# Fitting a helical minibinder to a pyridoxamine 5'-phosphate oxidase domain

How can a binder cover greasy side chains when charged and polar groups lie right beside them? Burying hydrocarbon is generally favorable, but taking water away from a charge is costly unless a partner replaces it. This site, on a pyridoxamine 5'-phosphate oxidase N-terminal domain-containing protein, posed that problem on a surface built largely from loops.

Target sequence: MELPELAKTLLAGKNFATIATLMPSGAPQASVIWIDAEGDTIVFNTAEGRIKPNNMRRDARVAITVHNAENPYQQAMIQGHVTEMVHEGAEEHIDAMAKKYMGVDSYPFRQEGEQRVIVRIVADKVGLMDP

Starting 80-residue minibinder: EDEDELEEMEQARRLRMAIQMQMDEFRENFEANGKDGRPLAEKMIEAVEKFLKENEGLPPAARRVLEEFIELLRWLLRRR

Folding the sequences together gives this model.
């Protein structure tokens, strides 16, 4: 679905998001991420061999919350599914995310041998809180 | 000048938050991989040391945050 404007604004800002993925048991696993929007597509970056990308390949369903860091009552609550997980451009993408969130030109925590992954997500349902 | 100090302090705060996110990822990967997070901690030290070498112009507050992270990782490696 298309993202509401408030959701795009929150995703594009320097706000931290929480993403929930499903473990093999079906149990939810949640963690904090850096996030962004590319039009109506939700985007974040991770690395191969971790819990989140493994979960998402097995079951593409995710839930995301993001709130305005300056006004936590402004929120987007998103149910979505992963549509793409790609390696091309992922090194440049995590550098861009580091620039967005921390103002540095490169990602400080890049490990030798690590393969970065861009994850693209489409929303299925969006709830907003905008008092 | 005051704006430069505010920017440096904000960068340091965001870097501390990013470190917390990395520690959370480290704990998850350690648990998921069974038991031994030492190879991940060693690789993280190398990554941060490389970043510090490549970014000699990093403001002092941000540099100190990253140096403290290296010390924490080294402390964790010694606890075995």
């Amino acid at each position: 679905m298309e993202l509401p404007e408030l959701a795009k604004t929150l995703l594009a800002g320097k706000n931290f998001a929480t993403i929930a993925t499903l473990m093999p048991s079906g149990a939810p696993q949640a963690s904090v991420i850096w996030i962004d929007a590319e039009g109506d597509t939700i985007v974040f970056n991770t690395a191969e061999g971790r819990i989140k990308p493994n979960n998402m390949r097995r079951d593409a369903r995710v839930a995301i919350t993001v709130h305005n860091a300056e006004n936590p009552y402004q929120q987007a609550m998103i149910q979505g599914h992963v549509t793409e997980m790609v390696h091309e451009g992922a090194e440049e993408h995590i550098d861009a995310m580091a620039k967005k969130y921390m103002g540095v030109d490169s990602y400080p925590f890049r490990q030798e041998g690590e393969q970065r992954v861009i994850v693209r997500i489409v929303a299925d349902k969006v709830g907003l809180m905008d008092p | 000048e005051d704006e430069d100090e505010l920017e440096e302090m904000e960068q340091a705060r965001r870097l501390r938050m990013a470190i917390q996110m990395q520690m959370d990822e480290f704990r998850e990967n350690f648990e998921a991989n069974g038991k031994d997070g030492r190879p991940l901690a060693e690789k993280m030290i190398e990554a941060v040391e490389k970043f510090l070498k490549e970014n000699e112009g990093l403001p002092p507050a941000a540099r100190r945050v990253l140096e403290e992270f290296i010390e924490l990782l080294r402390w964790l490696l010694r606890r075995r």

All structures and binding outcomes here were computed, not measured.

In the starting model, the binder's first helix ran past target M102, F16 and W34 toward the basic pair R50 and K52, and all three binder helices met target F109. A script chose the mutations, building each mutant on the best design so far, called the baseline.

## 1. R14->E + A47->G

Next to the baseline, the R14->E + A47->G mutant was predicted to bind far worse. Binder R14 had packed against target K14 and hydrogen-bonded to its backbone, despite their like charges. Glutamate lay against target M102 instead. On helix 2, glycine gave up alanine's packing on target F109 and Q111, and may also have loosened the helix. Either mutation could have been responsible.

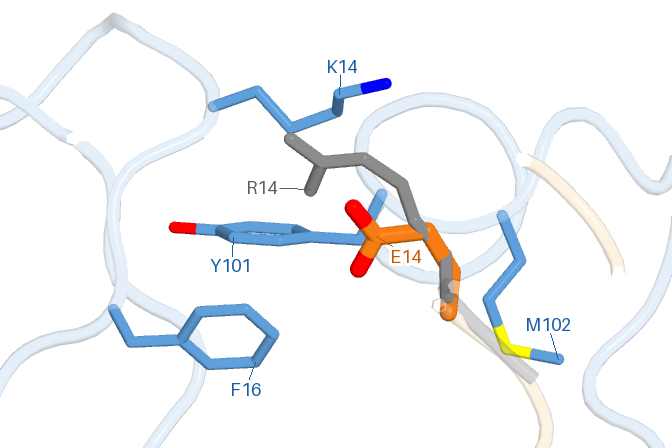
R14->E near target K14, F16, Y101 and M102, with the old side chain gray, the new one orange and target residues blue. Each close-up shows one of several predicted models, with close polar atoms joined by dashes; the text counts only contacts that most of the models share.

## 2. L15->W + E28->I

Versus the baseline, L15->W + E28->I was predicted to be the weaker binder. Tryptophan reached beyond target M102 to V104 and P108, while isoleucine kept contact with target I51 but could not hydrogen-bond to Q29. Binder Q11 and R14 also lost their hydrogen bonds to the target backbone, so the extra nonpolar contact may have come at the expense of polar fit.

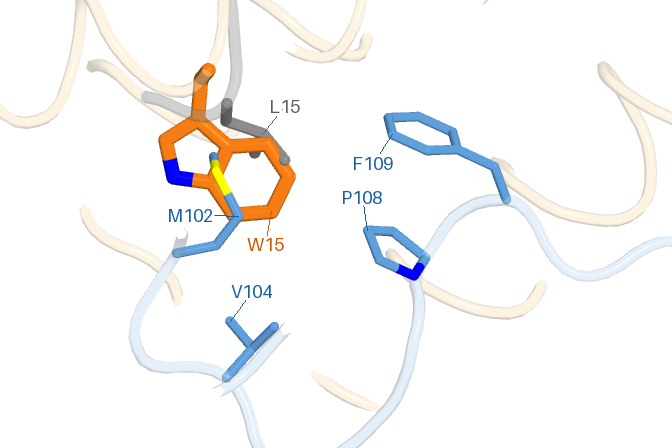
L15->W beside target M102, V104, P108 and F109.

## 3. Q22->D + M44->Q

The modelled binding of Q22->D + M44->Q fell far short of the baseline. Aspartate kept the hydrogen bond to target Y107 but no longer packed on F109. Binder Q44 added hydrogen bonds to target Q111 and the F109 backbone, while binder Q11 and R14 lost theirs to the target backbone. Greater polarity around the target's F109 ring may have cost more than the new bonds repaid.

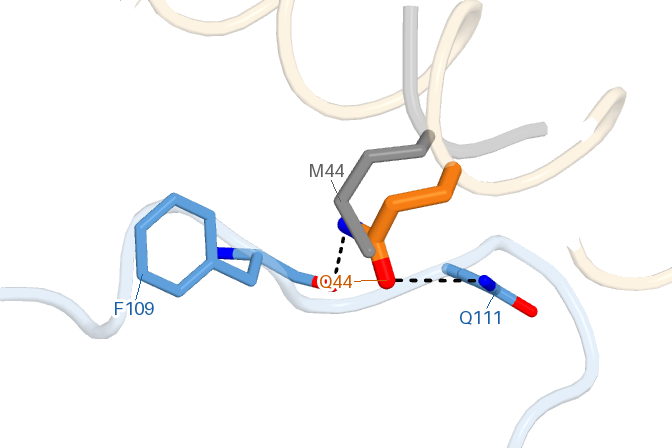
M44->Q with target F109 and Q111.

## 4. E28->Q + A47->G

Following E28->Q + A47->G, the complex showed impaired predicted binding. Glutamine preserved the hydrogen bond to target Q29 but stopped packing on I51. Glycine again lost alanine's hold on target F109 and Q111, and binder M21 lost contact with target F16. Packing thinned in several places, so neither mutation could be singled out.

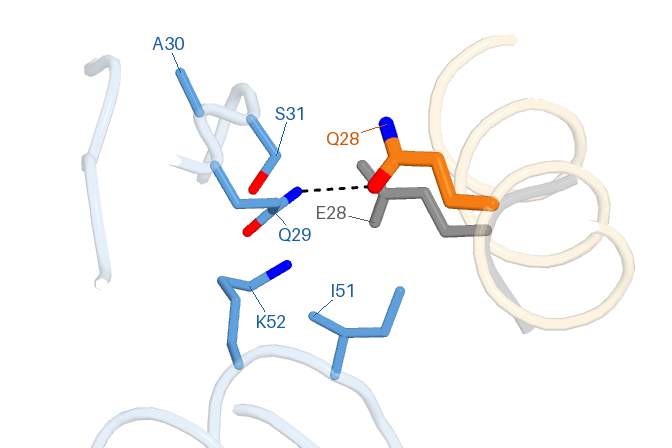
E28->Q among target Q29, I51 and K52.

## 5. M17->A

Compared with the baseline, the M17->A mutant was computed to bind far worse. Alanine still touched target F16, but a methyl group offers an aromatic ring much less surface than methionine's long, polarizable side chain. That probably mattered, as may the loss of the salt bridge between binder E25 and target K52 farther along helix 1.

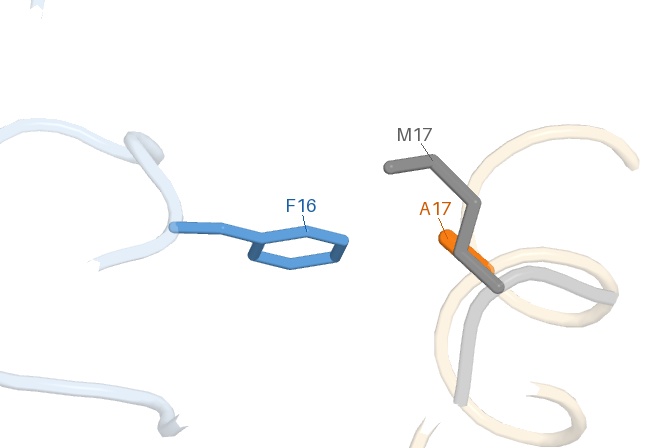
M17->A next to target F16.

## 6. Q22->M

Q22->M was expected to be a much weaker binder than the baseline. Glutamine had done two jobs from helix 1, hydrogen-bonding to target Y107 and resting against F109. Methionine is similar in length but has no amide, which suggested that the polar tip was valuable. The mutant could not be placed reliably on the target, leaving its contacts unknown.

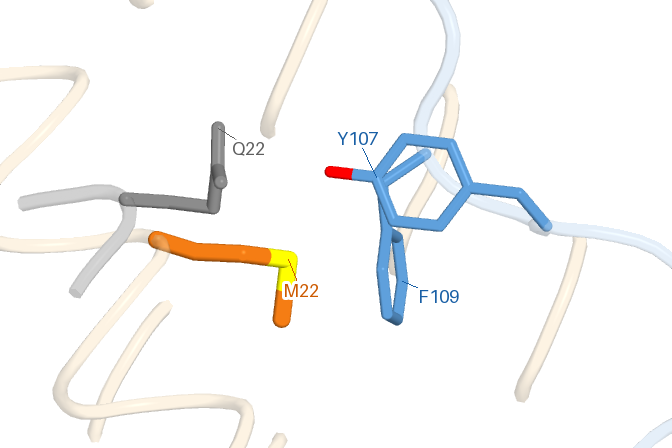
Q22->M with target Y107 and F109.

## 7. L15->Y + A47->Q

In the prediction, L15->Y + A47->Q underperformed the baseline by a wide margin. Tyrosine packed on target M102 as leucine had, gaining no new partner. Glutamine exchanged alanine's contacts with target F109 and Q111 for R110, and binder K43 lost its packing on target Q111. Position 47 may have had little spare room, though the tyrosine could also have contributed.

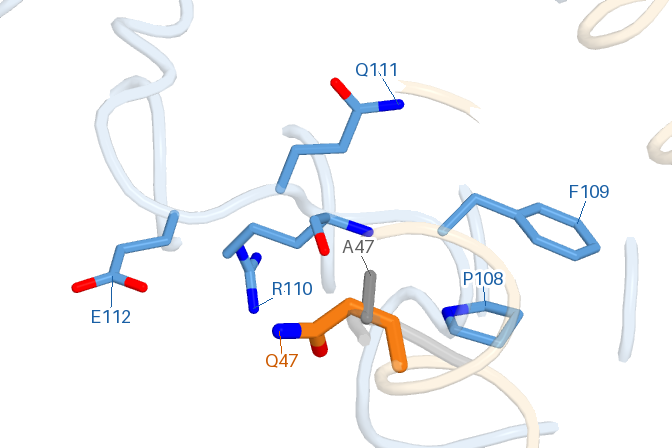
A47->Q along the target loop from P108 to E112.

## 8. N55->P

After N55->P, computed binding was severely impaired. Binder N55 sat in a loop and only grazed target S106, so its contacts did not explain the drop, and the mutant yielded no trustworthy bound arrangement. Proline restricts backbone geometry and removes a backbone hydrogen-bond donor, so it may have distorted the link between the binder's helices.

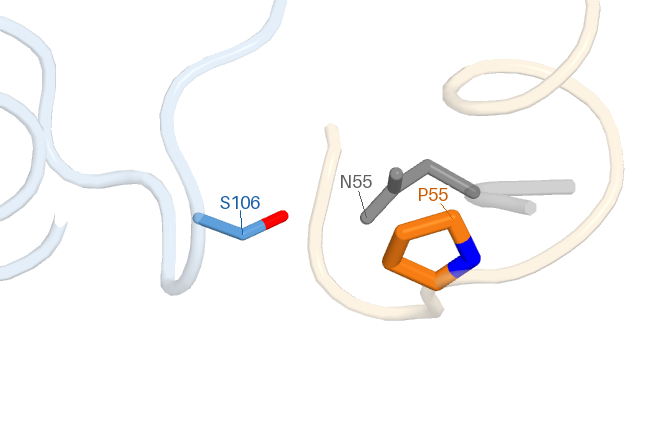
N55->P near target S106.

## 9. M44->N

Next to the baseline, the M44->N mutant was predicted to bind far worse. Methionine had reached from helix 2 to pack on target F109 and Q111, whereas the shorter, polar asparagine hardly met either. Binder A18 gained contact with target M102, but that apparently could not replace a long nonpolar side chain at 44.

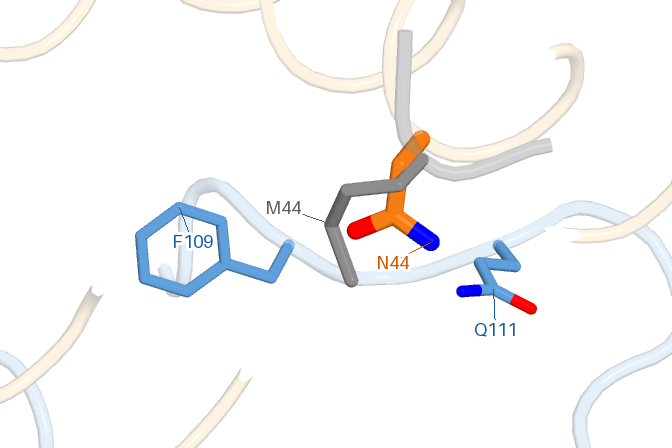
M44->N beside target F109 and Q111.

## 10. L15->V

Versus the baseline, L15->V was predicted to be the stronger binder. Valine retained the contact with target M102, and its neighbors gained partners: binder Q11 hydrogen-bonded to the backbone of target G103, binder R14 packed on target Y101, and binder A18 met target W34. The shorter side chain may have let helix 1 settle more snugly. V15 was carried forward into the new baseline.

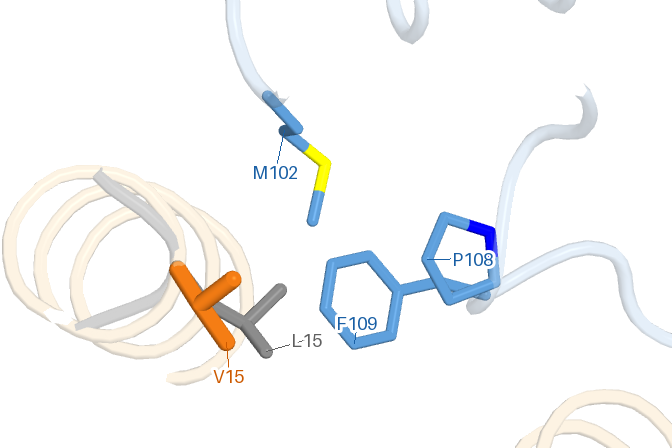
L15->V with target M102, P108 and F109.

## 11. R14->E + I19->V

The modelled binding of R14->E + I19->V paralleled the new baseline. Glutamate replaced a like-charge encounter with a salt bridge to target K14, and valine maintained isoleucine's contact with target F109. However, the recently gained contacts with target Y101, G103 and W34 disappeared. Gains and losses may have cancelled, and neither mutation was kept.

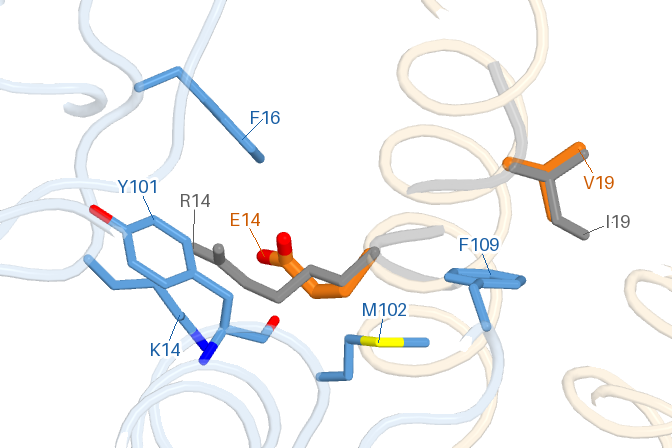
R14->E + I19->V among target K14, F16, Y101, M102 and F109.

## 12. M44->K

Following M44->K, the complex showed weaker predicted binding. Lysine's hydrocarbon stem still packed on target F109 and Q111, and the residue added a hydrogen bond to the latter. It also brought a positive charge close to target R50, while binder E25 lost its salt bridge to target K52. The length seemed suitable here, but the charge probably was not.

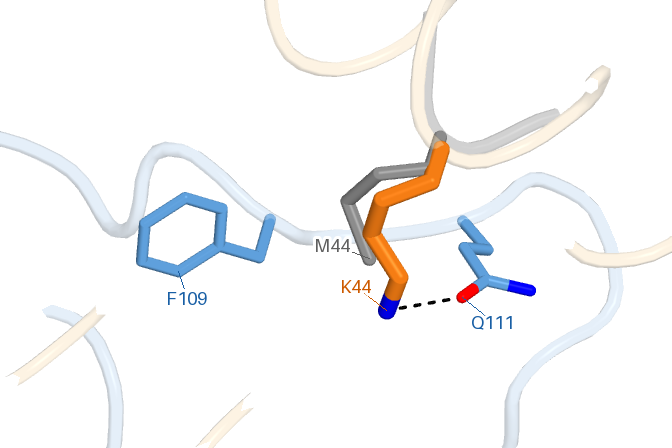
M44->K next to target F109 and Q111.

## 13. R14->E

The R14->E mutant was computed to bind about as well as the baseline. Glutamate formed the salt bridge with target K14 but gave up arginine's packing on target K14 and Y101. Salt bridges often yield little net benefit, because both charges already interact well with water, and R14 stayed. The result cast suspicion on A47->G in the first mutant, although that baseline had lacked V15.

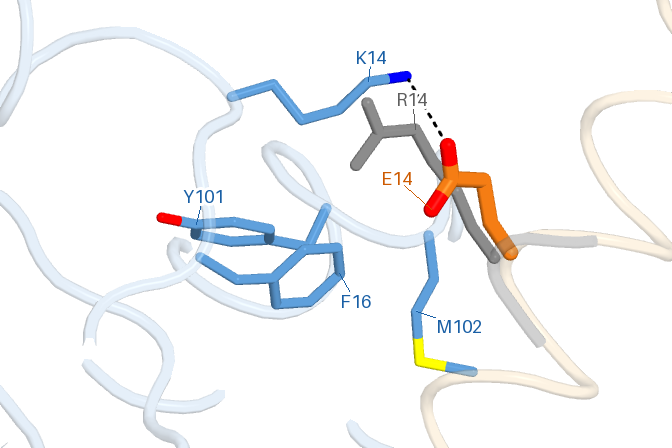
R14->E with target K14, F16, Y101 and M102.

## 14. E28->D + L40->F

Against the baseline, E28->D + L40->F emerged as the stronger predicted binder. On helix 2, leucine had scarcely reached target Q111, whereas phenylalanine packed against it and made a backbone hydrogen bond with it. The shorter aspartate largely withdrew from target Q29 and I51, and binder N29 picked up contact with I51. Binder Q11 lost its bond to target G103. The fit around Q111 was a plausible source of the gain, but neither mutation was tested alone. Both joined V15 in the baseline.

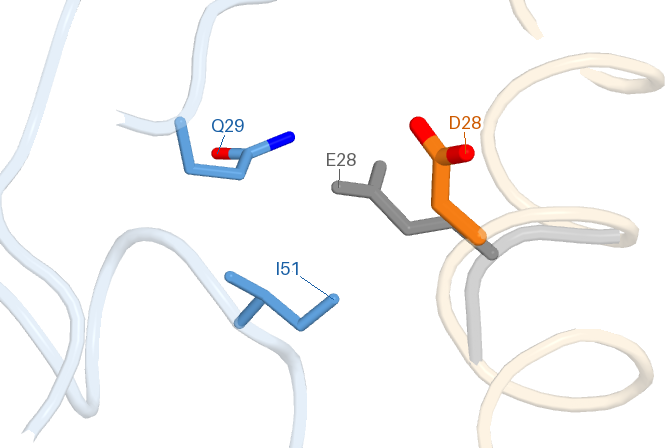
E28->D near target Q29 and I51.

## 15. F51->W

The computed binding of F51->W roughly matched the baseline. Tryptophan preserved the packing on target V104 and P108 and added hydrogen bonds to S106 and its backbone, while binder A47 lost contact with target F109. The larger ring seemed to be tolerated without a net benefit, so F51 remained.

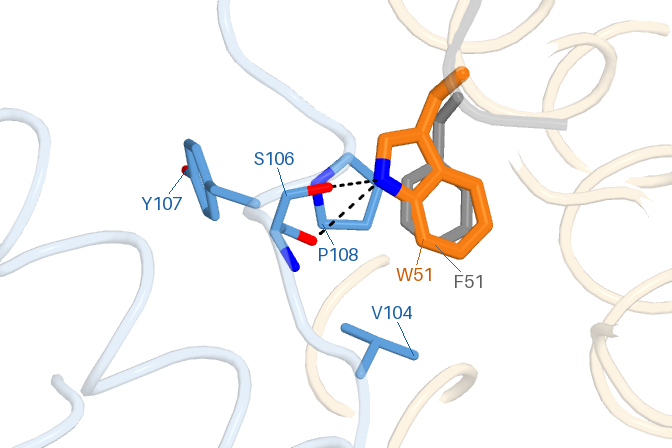
F51->W beside target V104, S106, Y107 and P108.

## 16. F40->M + A47->G

With F40->M + A47->G, the modelled complex showed impaired binding. Methionine lost the packing and backbone hydrogen bond with target Q111. Glycine left target F109 and only brushed P108 and R110, and binder R14 came away from target Y101. Both mutations reduced helix 2's contact with the same target loop, so they may have shared the blame.

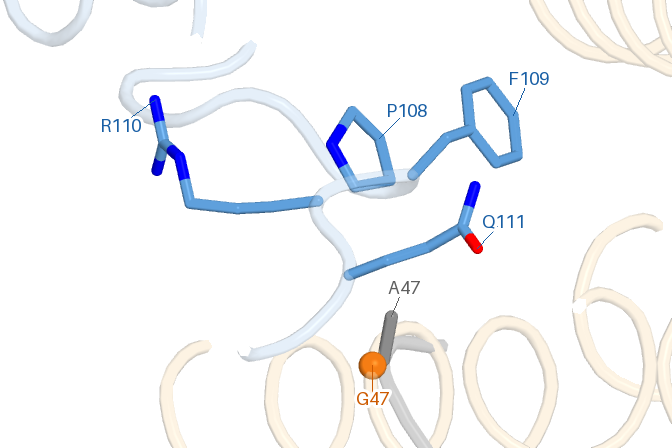
A47->G along target P108, F109, R110 and Q111.

## 17. E25->A

Next to the baseline, the E25->A mutant was predicted to bind about equally well. Alanine removed the salt bridges to target R50 and K52, while binder A47 gained packing on target R110. Those charge pairs may have contributed little overall, or the new contact and alanine's preference for helices may have compensated. The baseline kept E25.

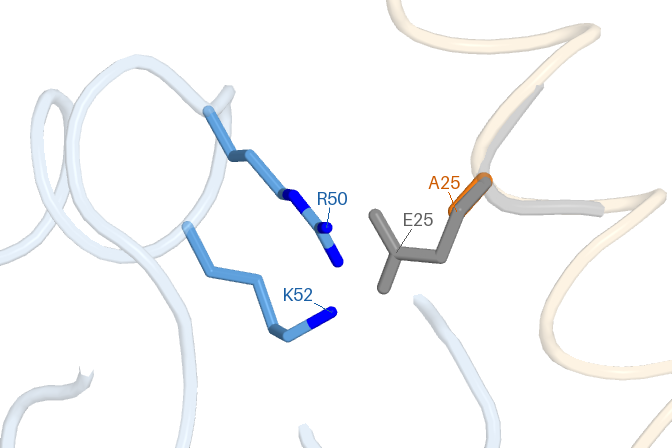
E25->A with target R50 and K52.

## 18. N33->F

Versus the baseline, N33->F was expected to be a similarly good binder. Asparagine on helix 1 had only skimmed target I51, and phenylalanine packed against R50, a reasonable partner for an aromatic ring. Meanwhile, binder F40 lost its packing and backbone hydrogen bond with target Q111. One foothold was apparently traded for another, and the mutation was not kept.

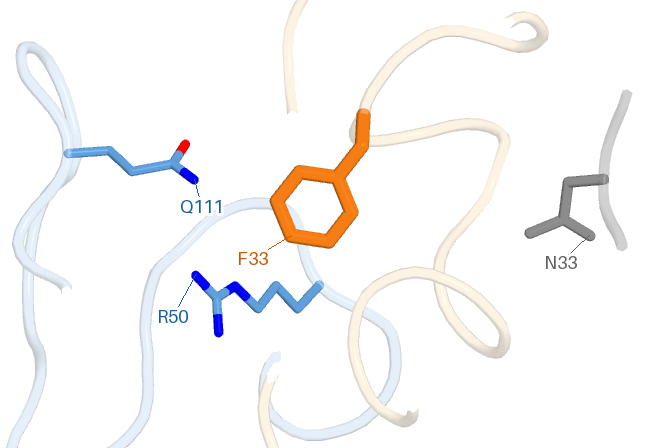
N33->F near target R50 and Q111, with the old binder overlaid on the new pose.

## What the predictions favor

The best design was mutant 14, carrying L15->V + E28->D + L40->F, and it was predicted to bind far better than the start, with a confidently modelled interface.

Final sequence: EDEDELEEMEQARRVRMAIQMQMDEFRDNFEANGKDGRPFAEKMIEAVEKFLKENEGLPPAARRVLEEFIELLRWLLRRR

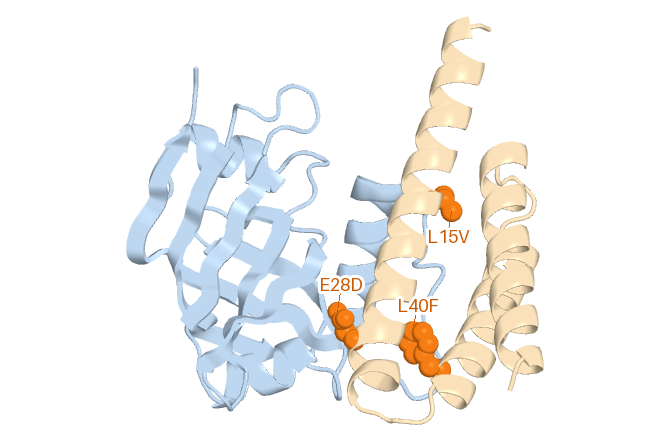
The final complex, with the target pale blue, the binder pale orange and side chains that differ from the start as orange spheres.

The predictions favored a largely nonpolar pocket around target F109, formed by binder A18, I19, M44, A47, V48, L66 and F69, with Q22 supplying an amide for target Y107. Position 44 did best with a long, uncharged side chain, as did 17 against target F16. Binder M21 covered the neighboring patch around target W34, and either aromatic tried at 51 suited target V104 and P108.

The predicted gains came from compact valine at 15 and from phenylalanine at 40 paired with aspartate at 28. Salt bridges seemed less decisive, since neither adding one at 14 nor removing those at 25 changed much on its own.

The models argued against polar or positive residues at 44, trimming M17, replacing Q22 and putting proline at 55. Large aromatics at 15 and glycine or glutamine at 47 also fared poorly, though only paired mutations tested them. Overall, the predictions favored close packing by side chains sized to their spaces, with polar contacts that left that packing intact.